Researcher: The target is the bacterial RNA-binding protein KhpA: MKELVEKIVQALVDYPEEVRVREIEGPRTNIVEIRVSKPDIGKLIGRAGKNISALRIIVAGAGKGRRYMVEVVEEDRPLSQERQSQEDRNQETD

The starting antibody Fv is: VH: QVQLQQSGAELMKPGASVKISCKSTGYISPISFMEWIKQRPGHGLEWIGEINPGYGVTNYNEKFKGKATFTADTSSNTAYMQLSSLTFEDSAVYYCARDEGADLFGSLVYWGQGTSVTVSS VL: DIVMTQSPSSLSASLGGRVTITCKASQDVLRYVGWYQHRPGKGPRLLIHYASKLQPGIPSRFSGGGSGRDYSFNISNLEPEDIATYYCLQTVFDNTFGGGTKLEIK

This is the structural model for those sequences.
């Protein structure tokens, strides 16, 4: 999933070299975190959120019944502030 | 516009099993999940679990593993929840609910009307 | 397992008034929080998704906010049809409802 999302996002943005995608596998939900340069956030989201909505649909379809959450994250914010508690519970796999 | 229609009220004896249906009509995203929720009288809402009807993938709240079983019939757009080994604590209203697809962050946009299950000796 | 601690458990307020309901998550839930209204004799209804996004057809006197672990829900200009129990729901890790807030209007 990570590589697919990377290629799609890189095609949408002006600074593809700054695209970072992380996939976190959980027991119920996989989370795809996407970071882009600040000028590119609008291109990733798209007008009225249409680009990010389409990406979510593609990821869900490619996920073959697994639940995926697609998150556009700010530069210095990880998916979870308390990764230790999640790792102690084995809810992340990356 | 999606509508969810649940099966009717059930009066059951302890130890029996019951199967609740939830039929979806209207456009349904092929990647949406059907959620099942319990509400006992005087209590709040409690998530039981979910099924992706297209792939048959299920996730259960640990509290309900062994109690609830989800199935789906894609040809009729109907999801089912079976409750086994009924006790008085299973007396509740049961809801089915569904999201609109991948872009609502798992929010439950569509709700069934509820199915009352009463377990009485 | 995620815990959603919803406060208060019950509320009494006047017509035209304002109320605030909070949910605190046991860990960061990334704004994947929805707010639901459950009126007596009706099924639950989604009001707000992604912490702050108002559903189509829901009056703007309903609002939500927050991030991380701390989420809030507000009703302004209270009307008689607002008599209900309100729930938060987090949907990122599993589906966990808050304990609910029963709103009465005096």
């Amino acid at each position: 999933m990570k590589e697919l999302v990377e290629k799609i996002v890189q095609a949408l943005v002006d600074y593809p070299e700054e695209v970072r995608v992380r996939e976190i596998e959980g027991p119920r939900t996989n989370i795809v975190e996407i970071r882009v340069s600040k000028p590119d956030i609008g291109k990733l989201i798209g007008r009225a959120g249409k680009n990010i909505s389409a990406l979510r649909i593609i990821v869900a379809g490619a996920g073959k019944g697994r639940r995926y959450m697609v998150e556009v994250v700010e530069e210095d914010r990880p998916l979870s502030q308390e990764r230790q508690s999640q790792e102690d519970r084995n809810q992340e796999t990356d | 516009q999606v509508q969810l229609q649940q099966s009717g009220a059930e009066l059951m004896k302890p130890g029996a099993s019951v199967k609740i249906s939830c039929k979806s009509t209207g456009y349904i995203s092929p990647i949406s999940f059907m959620e099942w929720i319990k509400q006992r009288p005087g209590h709040g809402l409690e998530w039981i679990g979910e099924i992706n009807p297209g792939y048959g993938v299920t996730n259960y709240n640990e509290k309900f593993k062994g109690k609830a079983t989800f199935t789906a019939d894609t040809s009729s757009n109907t999801a089912y929840m079976q409750l086994s080994s009924l006790t008085f604590e299973d007396s509740a209203v049961y809801y089915c609910a569904r999201d609109e697809g991948a872009d609502l962050f798992g929010s439950l946009v569509y709700w069934g009307q509820g199915t009352s299950v009463t377990v009485s000796s | 397992d995620i815990v959603m601690t919803q406060s208060p458990s019950s509320l009494s307020a006047s017509l035209g008034g304002r109320v605030t309901i909070t949910c605190k998550a046991s860990q960061d839930v990334l704004r994947y929080v929805g707010w639901y209204q459950h009126r007596p004799g009706k099924g639950p209804r989604l009001l707000i998704h992604y912490a702050s996004k108002l559903q189509p057809g829901i009056p703007s006197r309903f609002s939500g906010g927050g991030s991380g672990r701390d989420y809030s829900f507000n009703i302004s200009n209270l009307e008689p049809e607002d008599i209900a129990t309100y729930y938060c729901l987090q949907t990122v890790f599993d589906n966990t409802f808050g304990g609910g807030t029963k709103l009465e209007i005096k």

Where does it sit?

Modeller: Across target helix residues Arg56, Ile57 and Ala60, loop residues Arg28 and Lys64 to Arg67, and strand residues Met69 and Glu71. Numbering is sequential along each chain; binder residues carry HC (heavy) or LC (light), and the rest are the target's. Every structure and binding outcome here is a model's prediction, not a measurement.

Researcher: What happens with HC F33I in CDR-H1 and D103Y in CDR-H3?

Modeller: It ranks lower than the start, which remains the baseline. HC Phe33 lies against Arg67, as aromatic rings often do with arginine, but isoleucine loses that contact. HC Tyr103 leaves Ser53 and only grazes Met69 and Glu71.

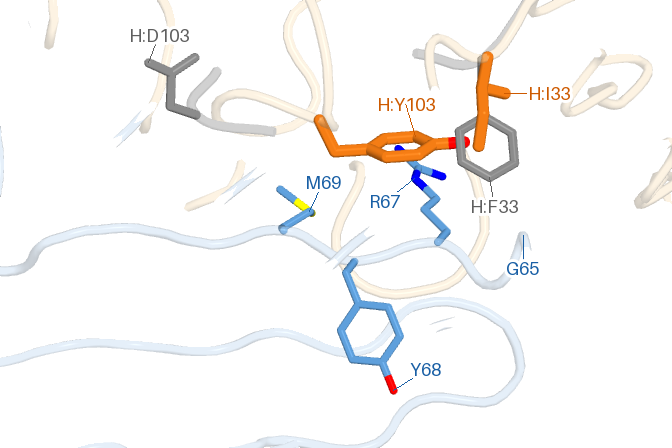
HC F33I and D103Y near Arg67 and Met69, old binder overlaid on the new pose, with old side chains gray, new ones orange and target residues blue. These views use one predicted model apiece and draw its polar contacts as dashes; a bond that most other predictions lack is treated as absent in the text.

Researcher: Next, HC V57I in CDR-H2, LC D28N in CDR-L1 and LC V92I in CDR-L3?

Modeller: Predicted binding is improved, making this the baseline. LC Ile92 packs against Met69, which valine only brushed, and its backbone hydrogen-bonds to Thr29. The longer hydrophobic side chain may help, though no swap is isolated. HC Ile57 keeps Gly65, and LC Asn28 has no steady contact.

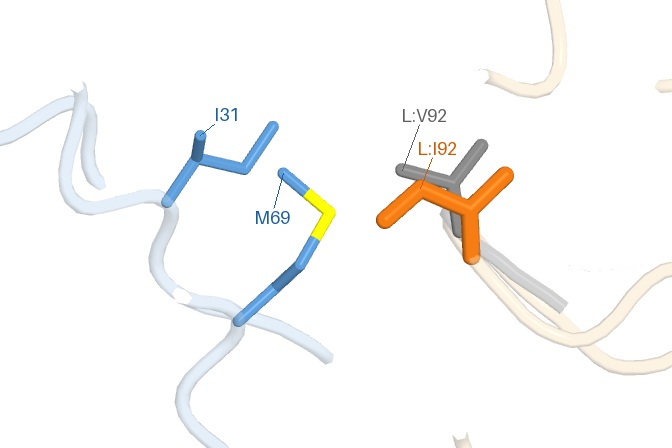
LC V92I with target Ile31 and Met69.

Researcher: And HC I31L in CDR-H1, with N52D and Y55W in CDR-H2?

Modeller: A large predicted loss. The original residues meet Ala60, Gly65 and Lys64. The model cannot place the variant confidently, so contacts cannot say which swap is responsible.

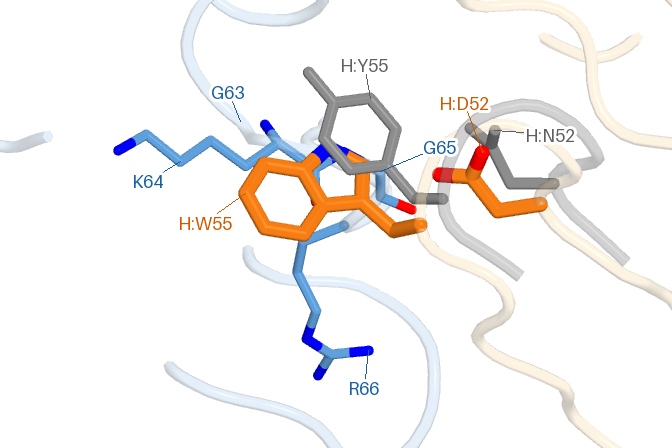
HC N52D and Y55W, overlaid on the earlier pose, beside Lys64 and Gly65.

Researcher: What about HC E35W in CDR-H1 with HC I57T?

Modeller: This ranks lower. HC Glu35 forms a salt bridge with Arg67, whereas neutral, bulky tryptophan hardly reaches it. HC Thr57 adds a hydrogen bond to the Gly65 backbone, apparently too little to compensate.

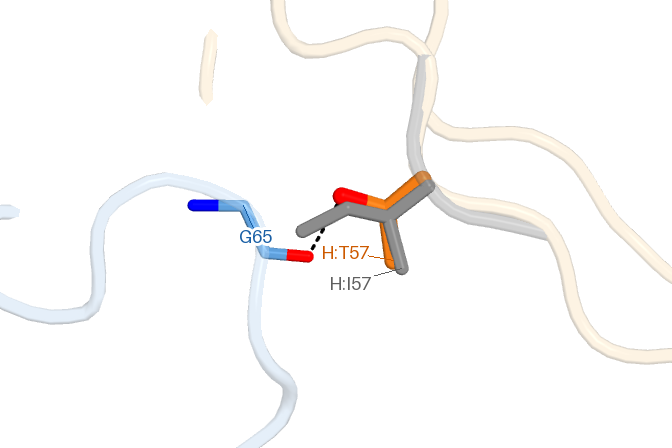
HC I57T at Gly65, old binder overlaid on the new pose.

Researcher: Then HC A102P in CDR-H3 and LC F93G in CDR-L3?

Modeller: A predicted gain, and both are kept. HC Pro102 adds Ala60 to alanine's contacts with Arg56 and Ile57; its ring plausibly fills more of the helix surface and stiffens the loop. LC Gly93 retains the backbone hydrogen bond to Arg28 but loses the one to Thr29.

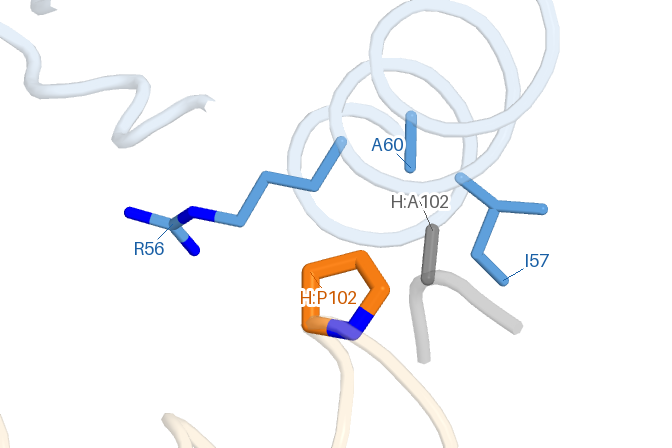
HC A102P against Arg56, Ile57 and Ala60.

Researcher: How does HC I57V fare with V109E in CDR-H3?

Modeller: It ranks higher and becomes the baseline. The restored HC Val57 keeps Gly65 but gives up Arg66, while HC Asn52 settles against Gly65. HC position 109 has no steady contact either way, so the cause is unclear.

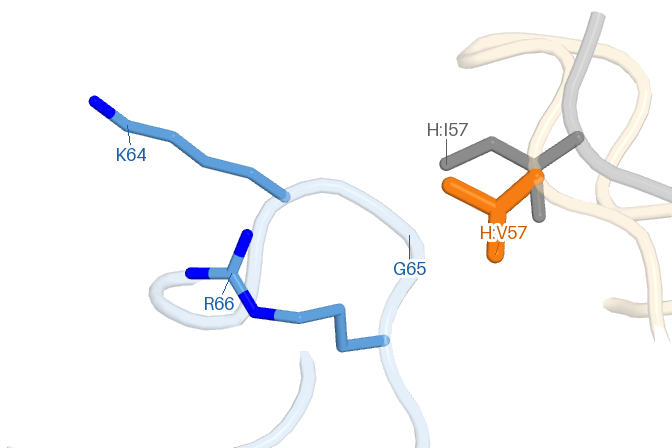
HC I57V beside Lys64, Gly65 and Arg66.

Researcher: Suppose we take HC L104Y in CDR-H3 and LC K53T in CDR-L2?

Modeller: Predicted binding is sharply reduced. Neither residue at HC 104 holds the target, and LC Thr53 loses only lysine's faint touch on Thr93. The contacts don't explain so large a drop.

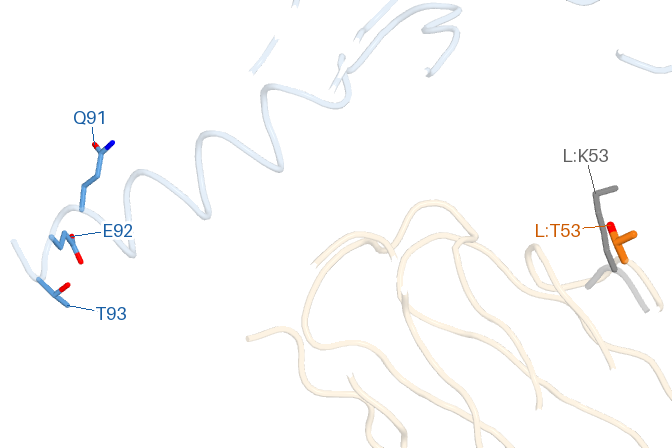
LC K53T near Glu92 and Thr93.

Researcher: HC D99L in CDR-H3, together with LC L30W in CDR-L1?

Modeller: That ranks far lower. Leucine cannot replace HC Asp99's salt bridge to Arg67. LC Leu30 skims Met69, Glu82 and Glu87, while tryptophan lands on target Ile31 and Glu33 in a shifted pose. Lost charge pairing and added bulk could both contribute.

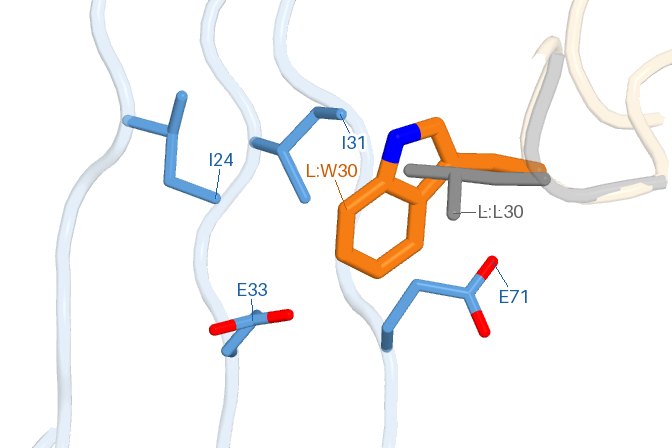
LC L30W by target Ile31 and Glu33, old binder overlaid on the new pose.

Researcher: What of LC Y32A in CDR-L1 and Y50W in CDR-L2?

Modeller: The predicted loss is large. LC Tyr32 covers Met69 and hydrogen-bonds to Glu71; alanine does neither. LC Trp50 trades tyrosine's hydrogen bond to Asn90 for packing on Arg56 and Met69, which seems a poor substitute for two hydroxyls.

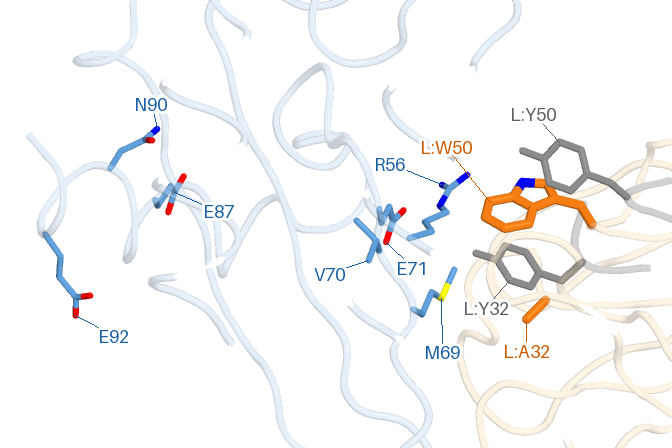
LC Y32A and Y50W with Arg56, Met69, Glu71 and Asn90.

Researcher: And reverting two positions, HC P102A and LC N28D?

Modeller: It ranks much lower. HC Ala102 keeps only Arg56, losing Ile57 and Ala60. LC Asn28 lies near Glu87, where aspartate makes no steady contact and might be repelled.

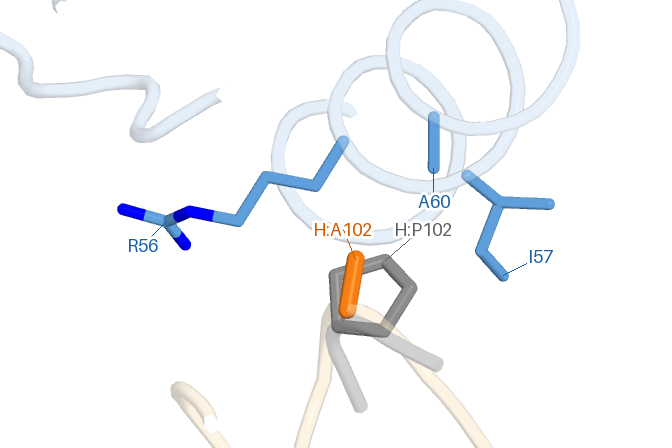
HC P102A facing Arg56, Ile57 and Ala60.

Researcher: What do HC F33L and LC I92L do?

Modeller: Predicted binding is reduced. The leucines only graze Arg67 and Met69, where phenylalanine and isoleucine pack. HC Glu35 and HC Glu50 also lose their salt bridges to Arg67, suggesting that shape matters beyond hydrophobicity.

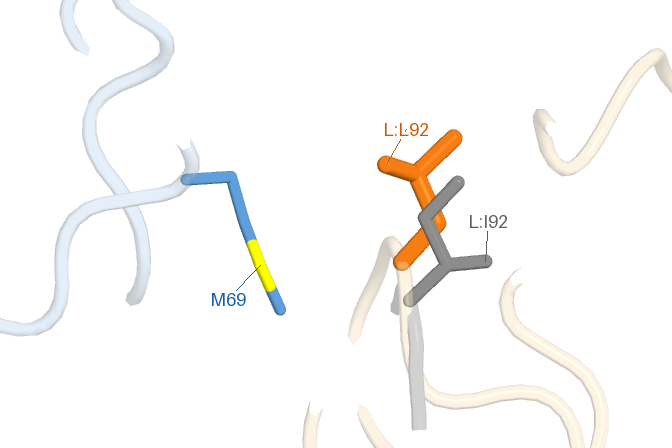
LC I92L beside Met69.

Researcher: Now HC P102S with LC L30F?

Modeller: A steep predicted loss. HC Ser102, small and polar, holds none of proline's three helix contacts. LC Phe30 merely brushes Met69, and LC Tyr32 stops packing against Glu71.

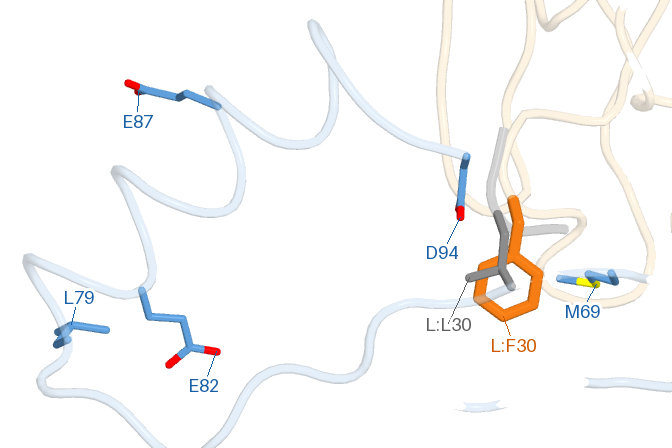
LC L30F near Met69, Glu82 and Glu87.

Researcher: How about HC N52L with LC L30W?

Modeller: This ranks far below the baseline. HC Leu52 still meets Gly65, but LC Trp30 moves to Glu33, and HC Trp47 and HC Asn59 come off Arg28. Every trial with an aromatic at LC 30 fares badly, though always alongside another swap.

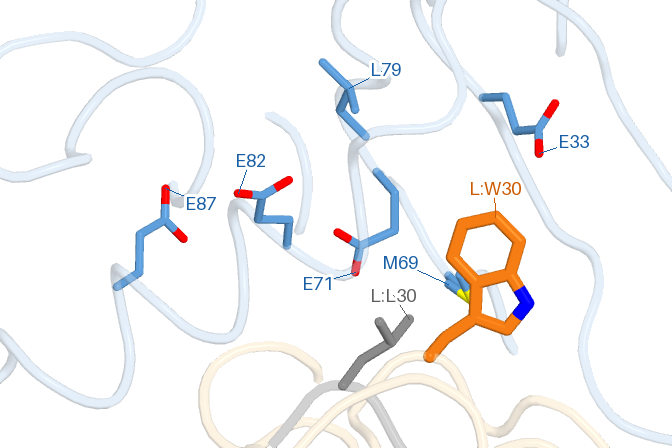
LC L30W with Glu33, Met69 and Glu71.

Researcher: What comes of HC E35D, Y55F and V57L?

Modeller: A predicted loss, in a different pose. HC Asp35 keeps the charge but loses Arg67, perhaps for lack of reach. HC Phe55 moves from Lys64 and Gly65 to Ala60 and Gly61, while HC Leu57 spreads along Gly65 to Arg67.

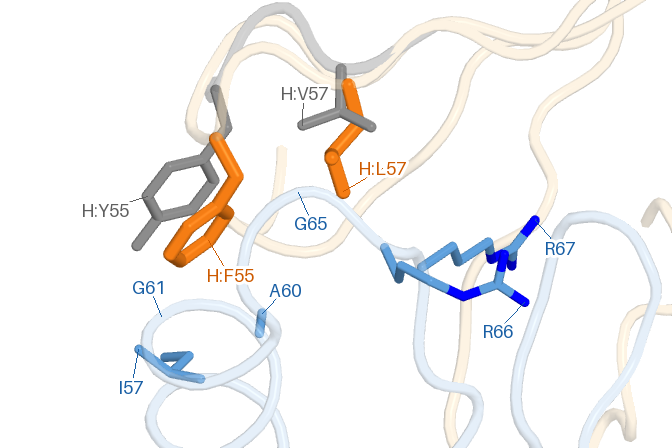
HC Y55F and V57L near Ala60, Gly61 and Gly65 to Arg67, old binder overlaid on the new pose.

Researcher: And HC F105L in CDR-H3 with LC N28D?

Modeller: Predicted binding is greatly reduced. HC Leu105 still meets Arg56, though without a ring to face its positive charge. LC Asp28 again loses the light touch on Glu87, and LC Tyr32 no longer packs against Glu71.

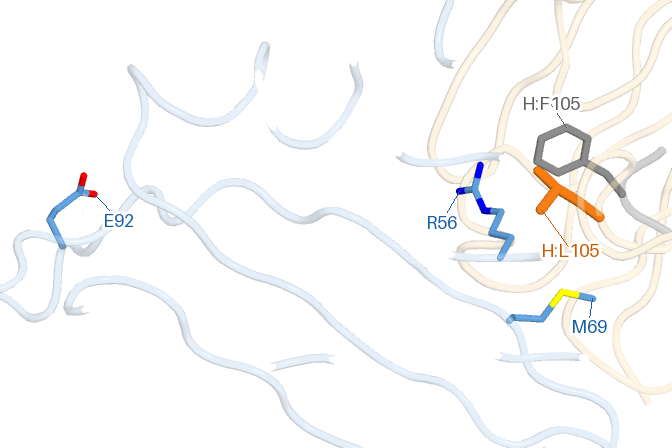
HC F105L with Arg56 and Met69.

Researcher: What about HC D99N, plus LC I92V and N95H in CDR-L3?

Modeller: It ranks far lower. Neutral HC Asn99 loses Arg67, and LC His95 hydrogen-bonds to Arg67 instead of Arg28. LC Val92 keeps Met69. Salt bridges from HC Glu35 to Arg67 and HC Glu50 to Arg28 also vanish, so the charge network probably matters.

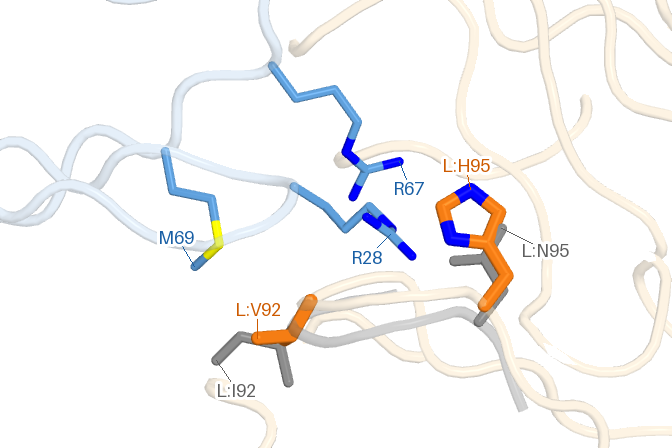
LC I92V and N95H with Arg28, Arg67 and Met69.

Researcher: And HC F105L paired with LC K53T?

Modeller: A predicted loss. HC Leu105 stays on Arg56, LC Thr53 leaves Thr93, and LC Asn95 loses its hydrogen bond to Arg28. The drop is milder than with LC N28D, hinting that aspartate there carries its own cost.

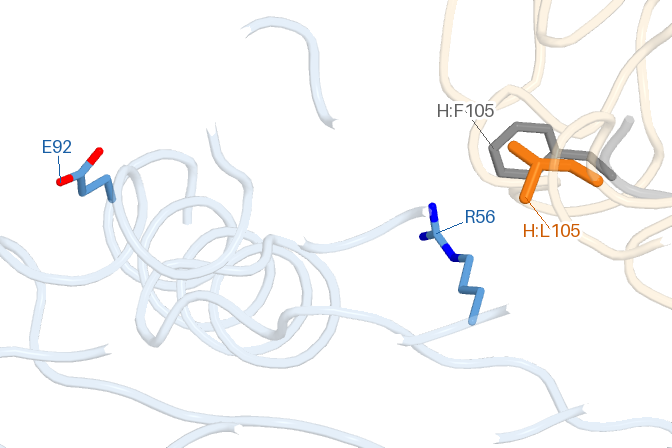
HC F105L beside Arg56 and Glu92.

Researcher: Which design is best overall?

Modeller: The baseline carrying HC A102P and V109E with LC D28N, V92I and F93G. It ranks far above the start, with a confidently predicted interface: VH: QVQLQQSGAELMKPGASVKISCKSTGYISPISFMEWIKQRPGHGLEWIGEINPGYGVTNYNEKFKGKATFTADTSSNTAYMQLSSLTFEDSAVYYCARDEGPDLFGSLEYWGQGTSVTVSS VL: DIVMTQSPSSLSASLGGRVTITCKASQNVLRYVGWYQHRPGKGPRLLIHYASKLQPGIPSRFSGGGSGRDYSFNISNLEPEDIATYYCLQTIGDNTFGGGTKLEIK

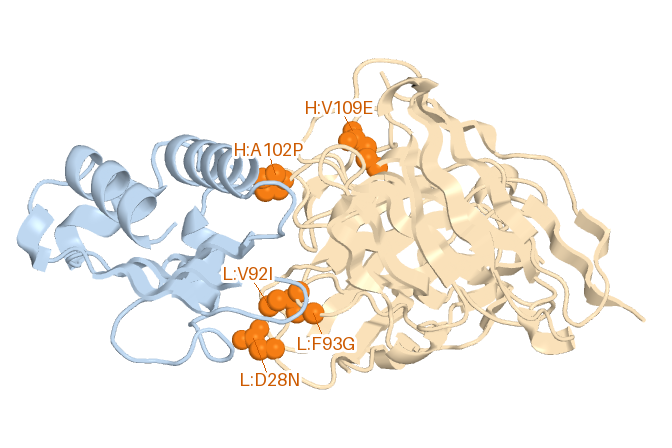
The final complex, target pale blue and binder pale orange, with changed side chains as orange spheres.

Researcher: So what does this target want?

Modeller: The predictions favor acids around its arginines: HC Glu35, Glu50 and Asp99 for Arg67, with HC Glu50 and LC Asn95 holding Arg28. They favor aromatic rings at HC 33 and 105, against Arg67 and Arg56, and HC Pro102 on the helix. HC Tyr55 and Val57 cover the Gly65 loop. Met69 suits LC Ile92 and LC Tyr32, whose hydroxyl also reaches Glu71.

They disfavor neutralizing or shortening those acids, removing those rings, aromatic bulk at LC 30 and aspartate at LC 28. Since the swaps come in groups, each single-position preference remains an inference.